Researcher: A phenylalanine in a loop is the only aromatic residue in this largely helical site on 5-carboxymethyl-2-hydroxymuconate isomerase, from the Telluria group.

The target sequence is: MPHLRIEYTGNLDGHVDMQALCNVLCRTLTQFQDETGNSVFPLTGTRVLAYPAPYAAVADGADDRAFLYLLLRIAPGRPQPLLDAVGKALLAQVDCALAPVTALRSIRATLQFDEGRPVYEGKWASA

The starting binder, a nanobody, is: EVQLLESGGGEVQPGGSLRLSCAASGFTISTDAMSWYRQAPGKQREWVSVIFANGAKFYAESVKGRFTISRDNAKNTLYLQMSSLRAEDTAVYYCAKFDDTPGGVGRIYWGQGTLVTVKP

Predicted complex (target, then binder):
Amino acid sequence: MPHLRIEYTGNLDGHVDMQALCNVLCRTLTQFQDETGNSVFPLTGTRVLAYPAPYAAVADGADDRAFLYLLLRIAPGRPQPLLDAVGKALLAQVDCALAPVTALRSIRATLQFDEGRPVYEGKWASA
Amino acid sequence: EVQLLESGGGEVQPGGSLRLSCAASGFTISTDAMSWYRQAPGKQREWVSVIFANGAKFYAESVKGRFTISRDNAKNTLYLQMSSLRAEDTAVYYCAKFDDTPGGVGRIYWGQGTLVTVKP
């Protein structure tokens, strides 16, 4: 199931609408269909969580350096062209969210996918 | 210089069809992933479709079965064929190119957009 974790430098708070970014990334994942028209990711298993780093150092340490690290954890077995398409769709949303801030910060973002089967996975739900 | 020029937008009735074009210059569209996005008034820009160099195509669920992405490599032009249009398809449509150059800065190039209005 897809879990998208975002870690970012705190100097983006107040400049990037992180809730809006999480919302659009989640919609991008849940709306994505493969070549045969099937949903790639389950609706109930998809989440996007974002975390400001309370302490950070980026590159040369200048005050205007900013960074977002996005890690998508997914089950294995999807073909590489599908994963490339998902990655580009997500990264374009990051570009849209960050574009207004580039006048104020030197920003880089990295999106990585991490495939694996957990050794154990328990699930709990209220409904 | 990479340039993307969208055209083909306009007003249409529900159920109608439009074909959007994106004329590309400064690169060869057959070697890169090319995408369509749209932005409705007051909403975030959303992904619509992508075509890869190898011809693989992917679509957002909201447009699957109604929209078809394609390209004409001889004209260096990307297309979006839209059919069965609905009011919720009203948006400015953008063409996008990903910078896949090794060692590049990873930028996405956007066109200026073309407005599609589906009358209620």
């Amino acid at each position: 199931m897809p879990h998208l974790r975002i870690e970012y430098t705190g100097n983006l708070d107040g400049h990037v609408d992180m809730q809006a970014l999480c919302n659009v990334l989640c919609r991008t994942l849940t709306q994505f269909q493969d070549e045969t028209g099937n949903s790639v990711f389950p609706l109930t298993g998809t989440r996007v969580l974002a975390y400001p780093a309370p302490y950070a150092a980026v590159a040369d340490g200048a005050d205007d350096r900013a960074f977002l690290y996005l890690l998508l954890r997914i089950a294995p077995g999807r073909p590489q062209p599908l994963l490339d398409a998902v990655g580009k769709a997500l990264l374009a949303q990051v570009d849209c969210a960050l574009a207004p801030v580039t006048a104020l910060r030197s920003i880089r973002a990295t999106l990585q996918f991490d495939e694996g089967r957990p050794v154990y996975e328990g699930k709990w739900a209220s409904a | 210089e990479v340039q993307l020029l969208e055209s083909g937008g306009g007003e249409v009735q529900p159920g109608g069809s439009l074909r959007l074009s994106c004329a590309a210059s400064g690169f060869t569209i057959s070697t890169d992933a090319m995408s369509w996005y749209r932005q409705a008034p007051g909403k975030q820009r959303e992904w619509v479709s992508v075509i890869f160099a190898n011809g693989a195509k992917f679509y957002a669920e909201s447009v699957k079965g109604r929209f078809t992405i394609s390209r004409d490599n001889a004209k260096n032009t990307l297309y979006l064929q839209m059919s069965s249009l609905r009011a919720e398809d009203t948006a400015v449509y953008y063409c996008a190119k990903f910078d896949d150059t090794p060692g590049g800065v990873g930028r996405i190039y956007w066109g200026q957009g073309t407005l599609v209005t589906v009358k209620p």

How do they meet?

Modeller: All the structures and binding outcomes here come from computation, and none is measured. Numbering is sequential along each chain, with no antibody scheme.

In the binder's CDR2, Phe58 rests against target Phe32, Asp34 and Glu35 in the loop and Pro81, Leu82 and Ala85 on a helix. Further along, target Lys88 meets binder Ala33, Phe52, Phe98 and Asp100. The framework also takes part, with Trp47 against target Phe32 and Ala89, and Trp110 against target Ala92 and Cys96. Each design is built on, and compared with, the best so far, the incumbent.

Researcher: Is the design with Lys57His and Phe58Asn worse at binding than the incumbent?

Modeller: Yes, it is predicted to be far worse. In the starting CDR2, Lys57 only grazes target Glu35, while Phe58 spans loop and helix. The variant has no reliable pose, but a small polar asparagine probably cannot replace that ring. Neither substitution is kept.

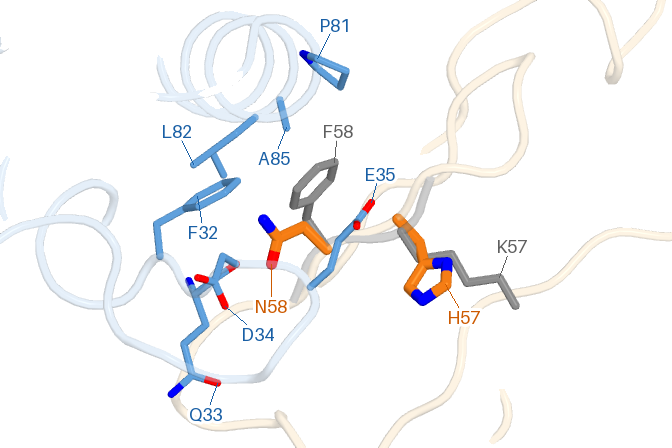
Phe58Asn and Lys57His are overlaid on the earlier pose, with old side chains gray, new ones orange, and target residues, including Phe32, Glu35 and Leu82, blue. These views use one predicted model apiece and draw its polar contacts as dashes; only those that persist from model to model count as bonds in the text.

Researcher: Does binding rise after Ala33Asp and Asp100Gln?

Modeller: No, predicted binding falls steeply, so the starting design stays. Binder Ala33 in CDR1 touches target Lys88, and Asp100 in CDR3 forms a salt bridge with it. The pair moves a negative charge between loops, but the variant cannot be placed with confidence, leaving the cause unclear.

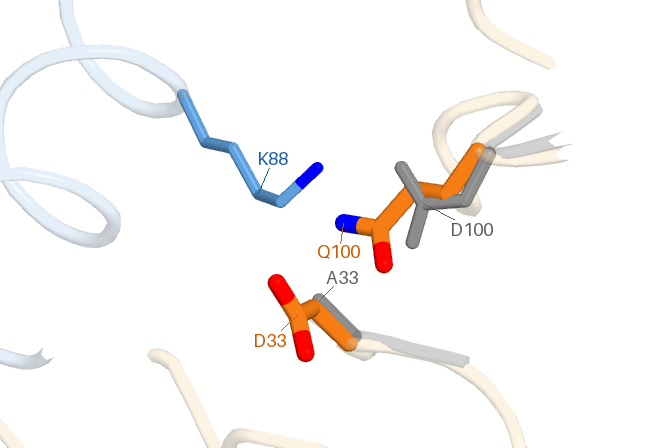
Asp100Gln and Ala33Asp are overlaid on the earlier pose beside target Lys88.

Researcher: What is the verdict on Lys57Arg with Phe58Met?

Modeller: Strongly detrimental in the prediction, and both are dropped. No dependable pose emerges. Arginine preserves the charge near target Glu35, so I suspect the methionine, which is hydrophobic but lacks the flat ring that lies against target Phe32 and Leu82.

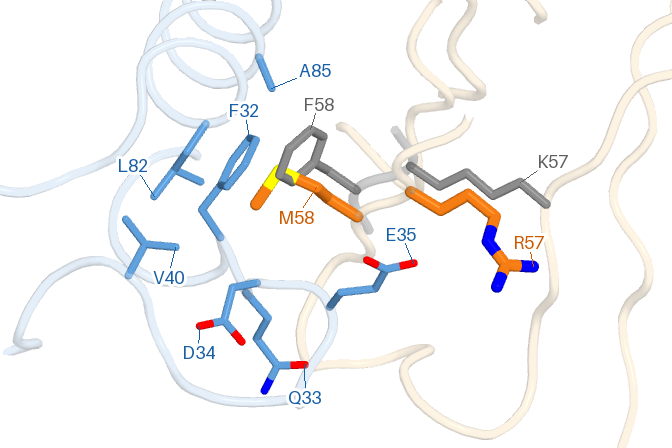
Phe58Met and Lys57Arg appear with target Phe32, Glu35, Leu82 and Ala85.

Researcher: Does Phe58Ile with Asp100Ser bind worse than the incumbent?

Modeller: Yes, it is computed to be far worse and is set aside. The binder gives up both its ring beside target Phe32 and its charged partner for target Lys88. Either loss could matter, and the new contacts are uncertain.

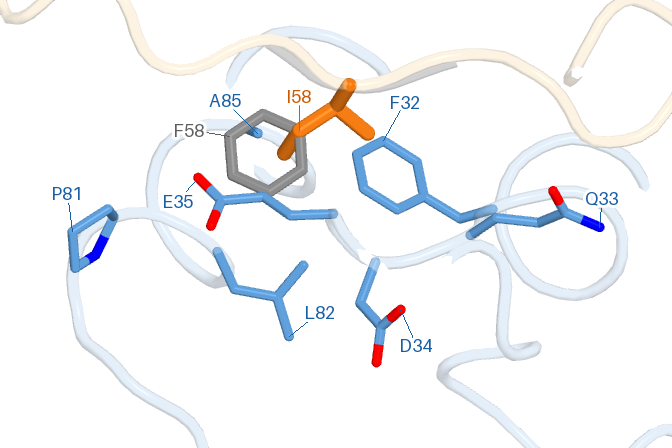
Phe58Ile is overlaid on the earlier pose near target Phe32, Leu82 and Ala85.

Researcher: Tell me whether binding rises after Ala56Ser and Ile108Leu.

Modeller: No, modelled binding falls, and the incumbent stands. Ala56 in CDR2 only brushes target Glu35, while Ile108 in CDR3 sits against target Ala92 and Asp95. Both substitutions are conservative, and without a trustworthy pose the contacts do not explain the decline.

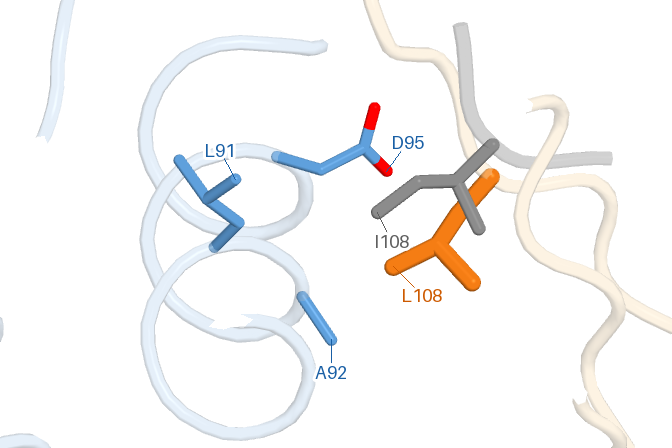
Ile108Leu appears with target Leu91, Ala92 and Asp95.

Researcher: Your verdict on Tyr59Asn and Phe98Glu?

Modeller: Highly detrimental to predicted binding, so neither carries forward. Tyr59 in CDR2 makes a backbone-to-backbone hydrogen bond with target Gln33, and Phe98 in CDR3 covers target Lys88 and Ala92. The variant's placement is unresolved, though putting a charge where that ring lies may be costly.

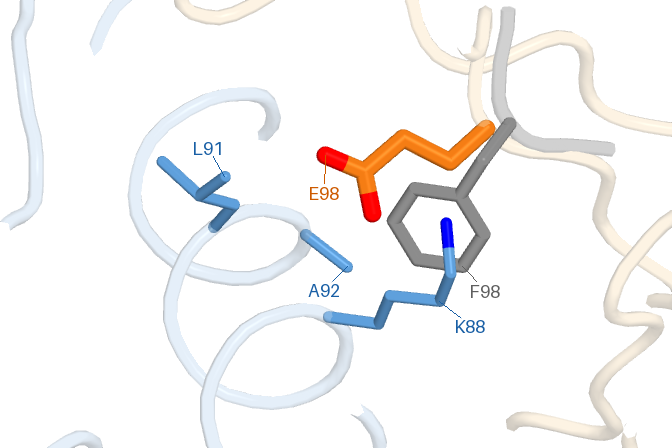
Phe98Glu is shown beside target Lys88, Leu91 and Ala92.

Researcher: Is the design with Phe58Asp and Ile108Asn a worse binder than the incumbent?

Modeller: Yes, far worse by prediction, and it is discarded. Two hydrophobic side chains become polar, and the new aspartate would lie near target Asp34 and Glu35. Repulsion and lost packing are plausible, although there is no firm pose to show either.

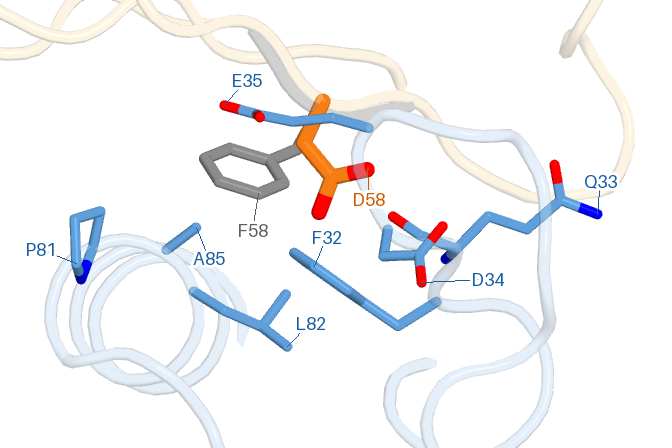
Phe58Asp is overlaid on the earlier pose near target Phe32, Asp34 and Glu35.

Researcher: Does binding rise after Ala33Asp and Gly106Ala?

Modeller: Yes, predicted binding rises, and this becomes the incumbent. Binder Asp33 forms a salt bridge with target Lys88, where alanine merely touched it. In CDR3, Ala106 grazes target Leu91, where glycine had no steady contact. Meanwhile, binder Asp100 loses its bridge to that lysine, and Phe98 leaves target Ala92.

The lysine may prefer its new partner, but neither substitution is isolated. Ala33Asp fares badly alongside Asp100Gln, so any benefit seems to depend on its surroundings.

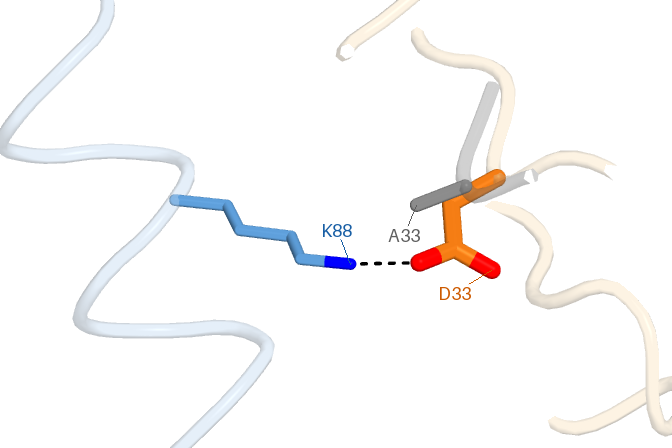
Ala33Asp is shown with target Lys88.

Researcher: What is the verdict on Gly104Glu with Val105Pro?

Modeller: Neutral in the prediction, so the incumbent stays. Neither glycine nor glutamate at CDR3 position 104 holds a contact, and proline, like valine, only skims target Arg108. This stretch appears peripheral.

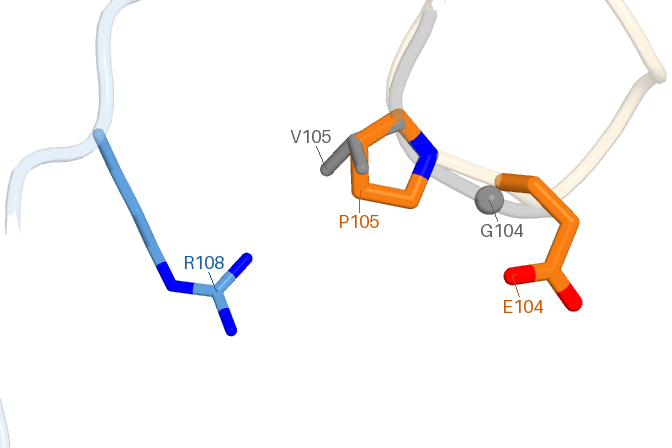
Val105Pro and Gly104Glu appear with target Arg108.

Researcher: Does Lys57Arg with Ala106Met bind worse than the incumbent?

Modeller: No, it is predicted to be equivalent, and is not adopted. Binder Arg57 brushes target Glu35 as lysine does, while Met106 reaches further than alanine to lie against target Lys88 and Leu91. Binder Tyr37 gains a hydrogen bond to the backbone of target Ala89, and binder Phe98 trades target Leu91 for Ala92. The added contact brings no evident gain. Tolerance of Arg57 here also points to Phe58Met as the earlier problem.

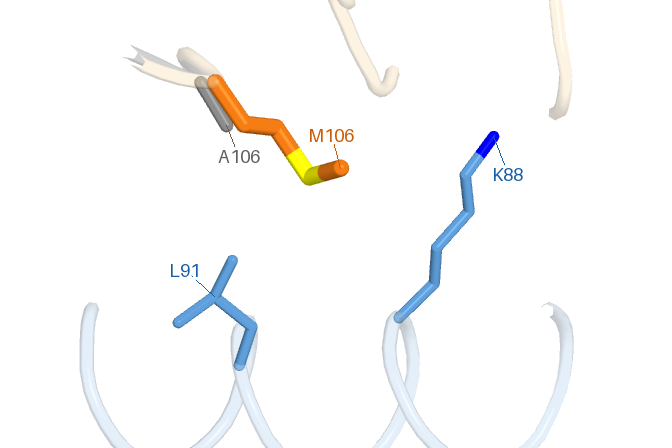
Ala106Met is shown beside target Lys88 and Leu91.

Researcher: Tell me whether binding rises after Asp33Trp and Phe58Ser.

Modeller: No, computed binding drops sharply, and both are rejected. Tryptophan cannot form the salt bridge to target Lys88, and serine offers little surface to target Phe32 and its neighbours. That is chemical inference, since the variant has no convincing pose.

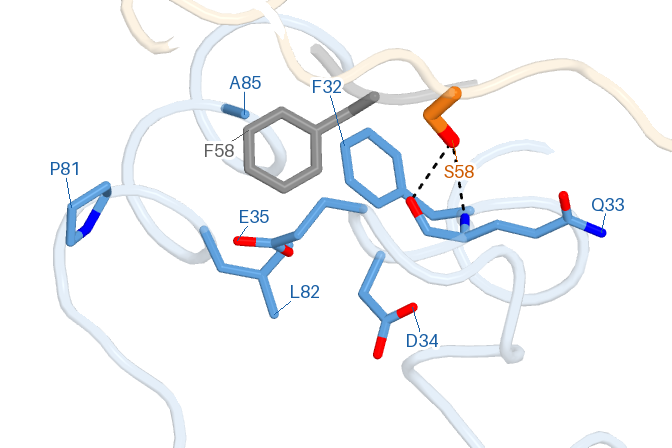
Phe58Ser appears with target Phe32, Glu35, Leu82 and Ala85.

Researcher: Your verdict on Phe52Leu and Lys57Ile?

Modeller: Strongly beneficial to predicted binding, making this the incumbent, with Asp33 and Ala106 retained. In CDR2, Phe52 lay against target Asp84 and Ala85, whereas Leu52 meets target Pro81. Binder Ile57 only grazes target Glu35, as lysine did. A smaller aliphatic side chain at 52 may fit this part of the helix more comfortably, though this pair alone cannot assign the credit.

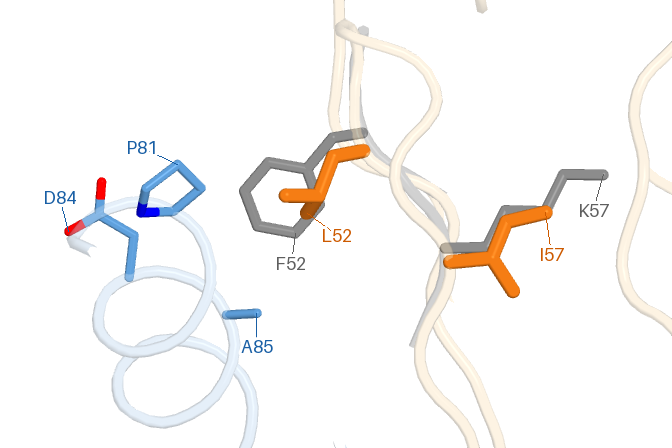
Phe52Leu and Lys57Ile are shown with target Pro81, Asp84 and Ala85.

Researcher: Is the design with Tyr59Trp and Ile108Asp worse at binding than the incumbent?

Modeller: Yes, it is modelled as far worse and is dropped. Binder Trp59 keeps the backbone bond to target Gln33 and adds packing against Gln33, Glu35 and Gly37. Binder Phe58 gains target Pro81, while Phe98 loses target Leu91. Binder Asp108 still touches target Ala92, but puts a negative charge beside target Asp95, where isoleucine rested. That repulsion may outweigh the added packing.

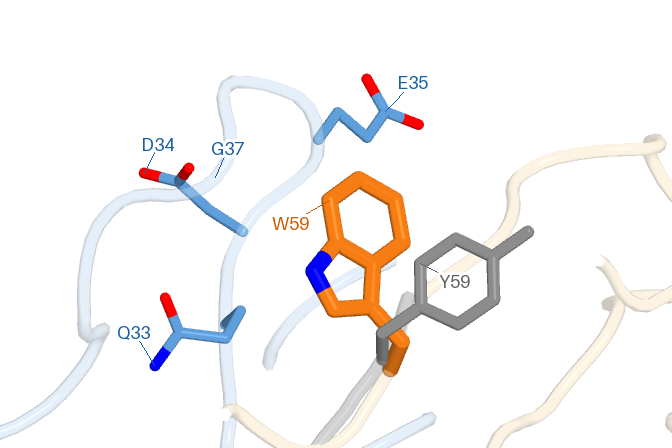
Tyr59Trp appears with target Gln33, Asp34, Glu35 and Gly37.

Researcher: Does binding rise after Phe58Arg and Ile108Val?

Modeller: No, it is predicted to fall a long way, so the incumbent holds. Binder Val108 keeps isoleucine's contacts with target Ala92 and Asp95. Binder Arg58 still reaches target Phe32, Asp34, Glu35 and Leu82, but loses Ala85. Despite the nearby acids, a positive charge seems a poor replacement for the ring, although the smaller valine may share the blame.

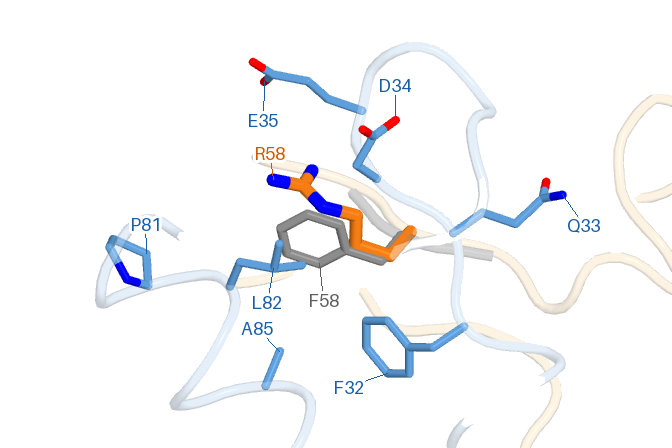
Phe58Arg is shown with target Phe32, Asp34, Glu35, Leu82 and Ala85.

Researcher: What is the verdict on Tyr59Ser with Ile108Met?

Modeller: Neutral for computed binding, and neither is kept. Binder Ser59 preserves the bond to target Gln33, which uses backbone atoms and so apparently needs no ring. Binder Met108 covers target Ala92 and Asp95 as isoleucine does, suggesting some room for another hydrophobic shape.

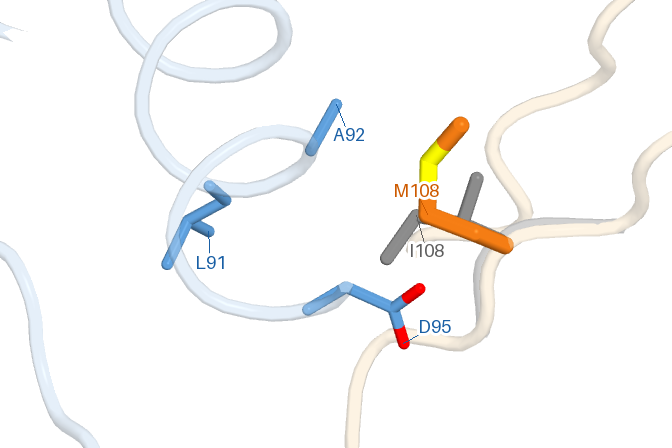
Ile108Met appears beside target Leu91, Ala92 and Asp95.

Researcher: Does Asp33Tyr with Phe58Asn bind worse than the incumbent?

Modeller: Yes, it is expected to be far worse, and is discarded. The pair removes the charge facing target Lys88 and the ring between target Phe32 and Ala85. Both losses may contribute, but the new arrangement is too uncertain to interpret.

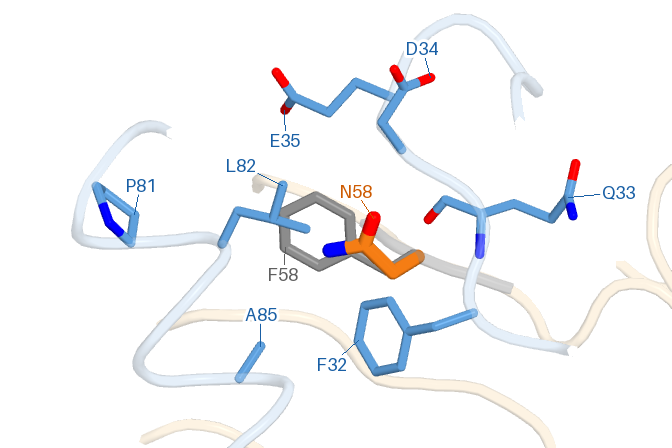
Phe58Asn is overlaid on the earlier pose near target Phe32, Leu82 and Ala85.

Researcher: Tell me whether binding rises after Ile57Lys and Gly103Asp.

Modeller: No, predicted binding stays about flat, and the incumbent remains. The restored lysine skims target Glu35 just as isoleucine does, and CDR3 position 103 has no lasting contact either way. This suggests that Phe52Leu supplies most of the earlier gain, unless Gly103Asp masks a loss.

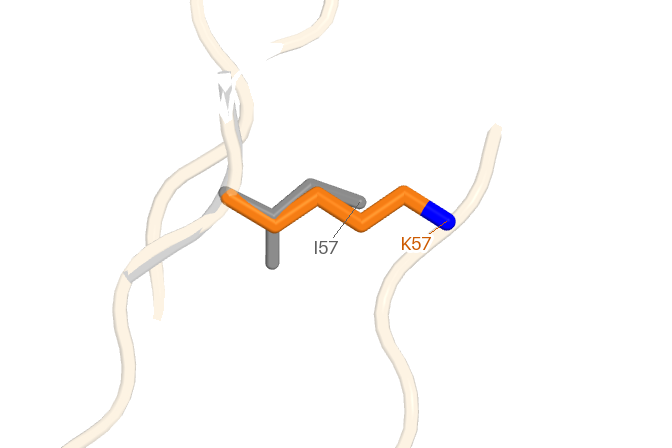
Ile57Lys is shown with no target residue near enough to draw.

Researcher: Your verdict on Leu52Ile and Asn54Ile?

Modeller: Neutral by prediction, so neither is adopted. In CDR2, position 52 goes from resting on target Pro81 to only brushing Pro81 and Ala85, while position 54 goes from a glancing touch to packing against that proline. The two shifts may offset each other.

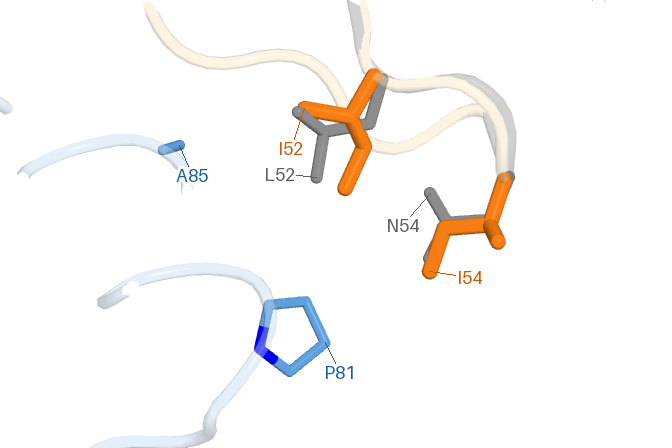
Leu52Ile and Asn54Ile appear with target Pro81 and Ala85.

Researcher: Which design is best overall?

Modeller: The one carrying Ala33Asp, Phe52Leu, Lys57Ile and Gly106Ala. It is predicted to bind far better than the start, with a confidently modelled interface.

Its sequence is: EVQLLESGGGEVQPGGSLRLSCAASGFTISTDDMSWYRQAPGKQREWVSVILANGAIFYAESVKGRFTISRDNAKNTLYLQMSSLRAEDTAVYYCAKFDDTPGGVARIYWGQGTLVTVKP

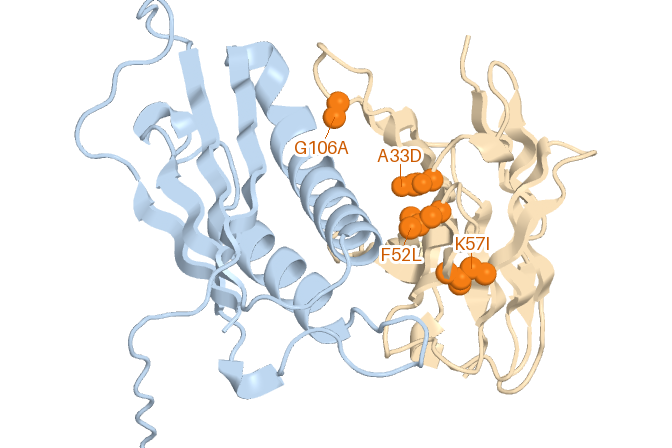
The whole final complex shows the target in pale blue and the binder in pale orange, with side chains that differ from the start as orange spheres.

Researcher: What does this target want from a binder?

Modeller: The predictions favor phenylalanine at binder position 58, spanning the target's Phe32 loop and the helix at Leu82 and Ala85. Every design replacing it fares far worse, though each carries a second substitution. They also favor leucine at 52 against target Pro81, and aspartate at 33 facing target Lys88, accompanied by binder Asp100 and Ala106.

Along the helix, the favored design keeps Phe98 against target Lys88 and Leu91, and a hydrophobic residue at 108 against target Ala92 and Asp95. Isoleucine or methionine appears to suit that position, while leucine and valine occur only in losing pairs. Position 59 seems to contribute mainly through its backbone. The framework supplies Trp47, Trp110 and a salt bridge from Glu46 to target Arg27, though no substitution tests these.

The predictions argue against an acid beside target Asp95, or exchanging the rings at 58 and 98 for polar side chains. They show little to gain from the substitutions tried at binder positions 57 and 103 to 105, which scarcely reach the target.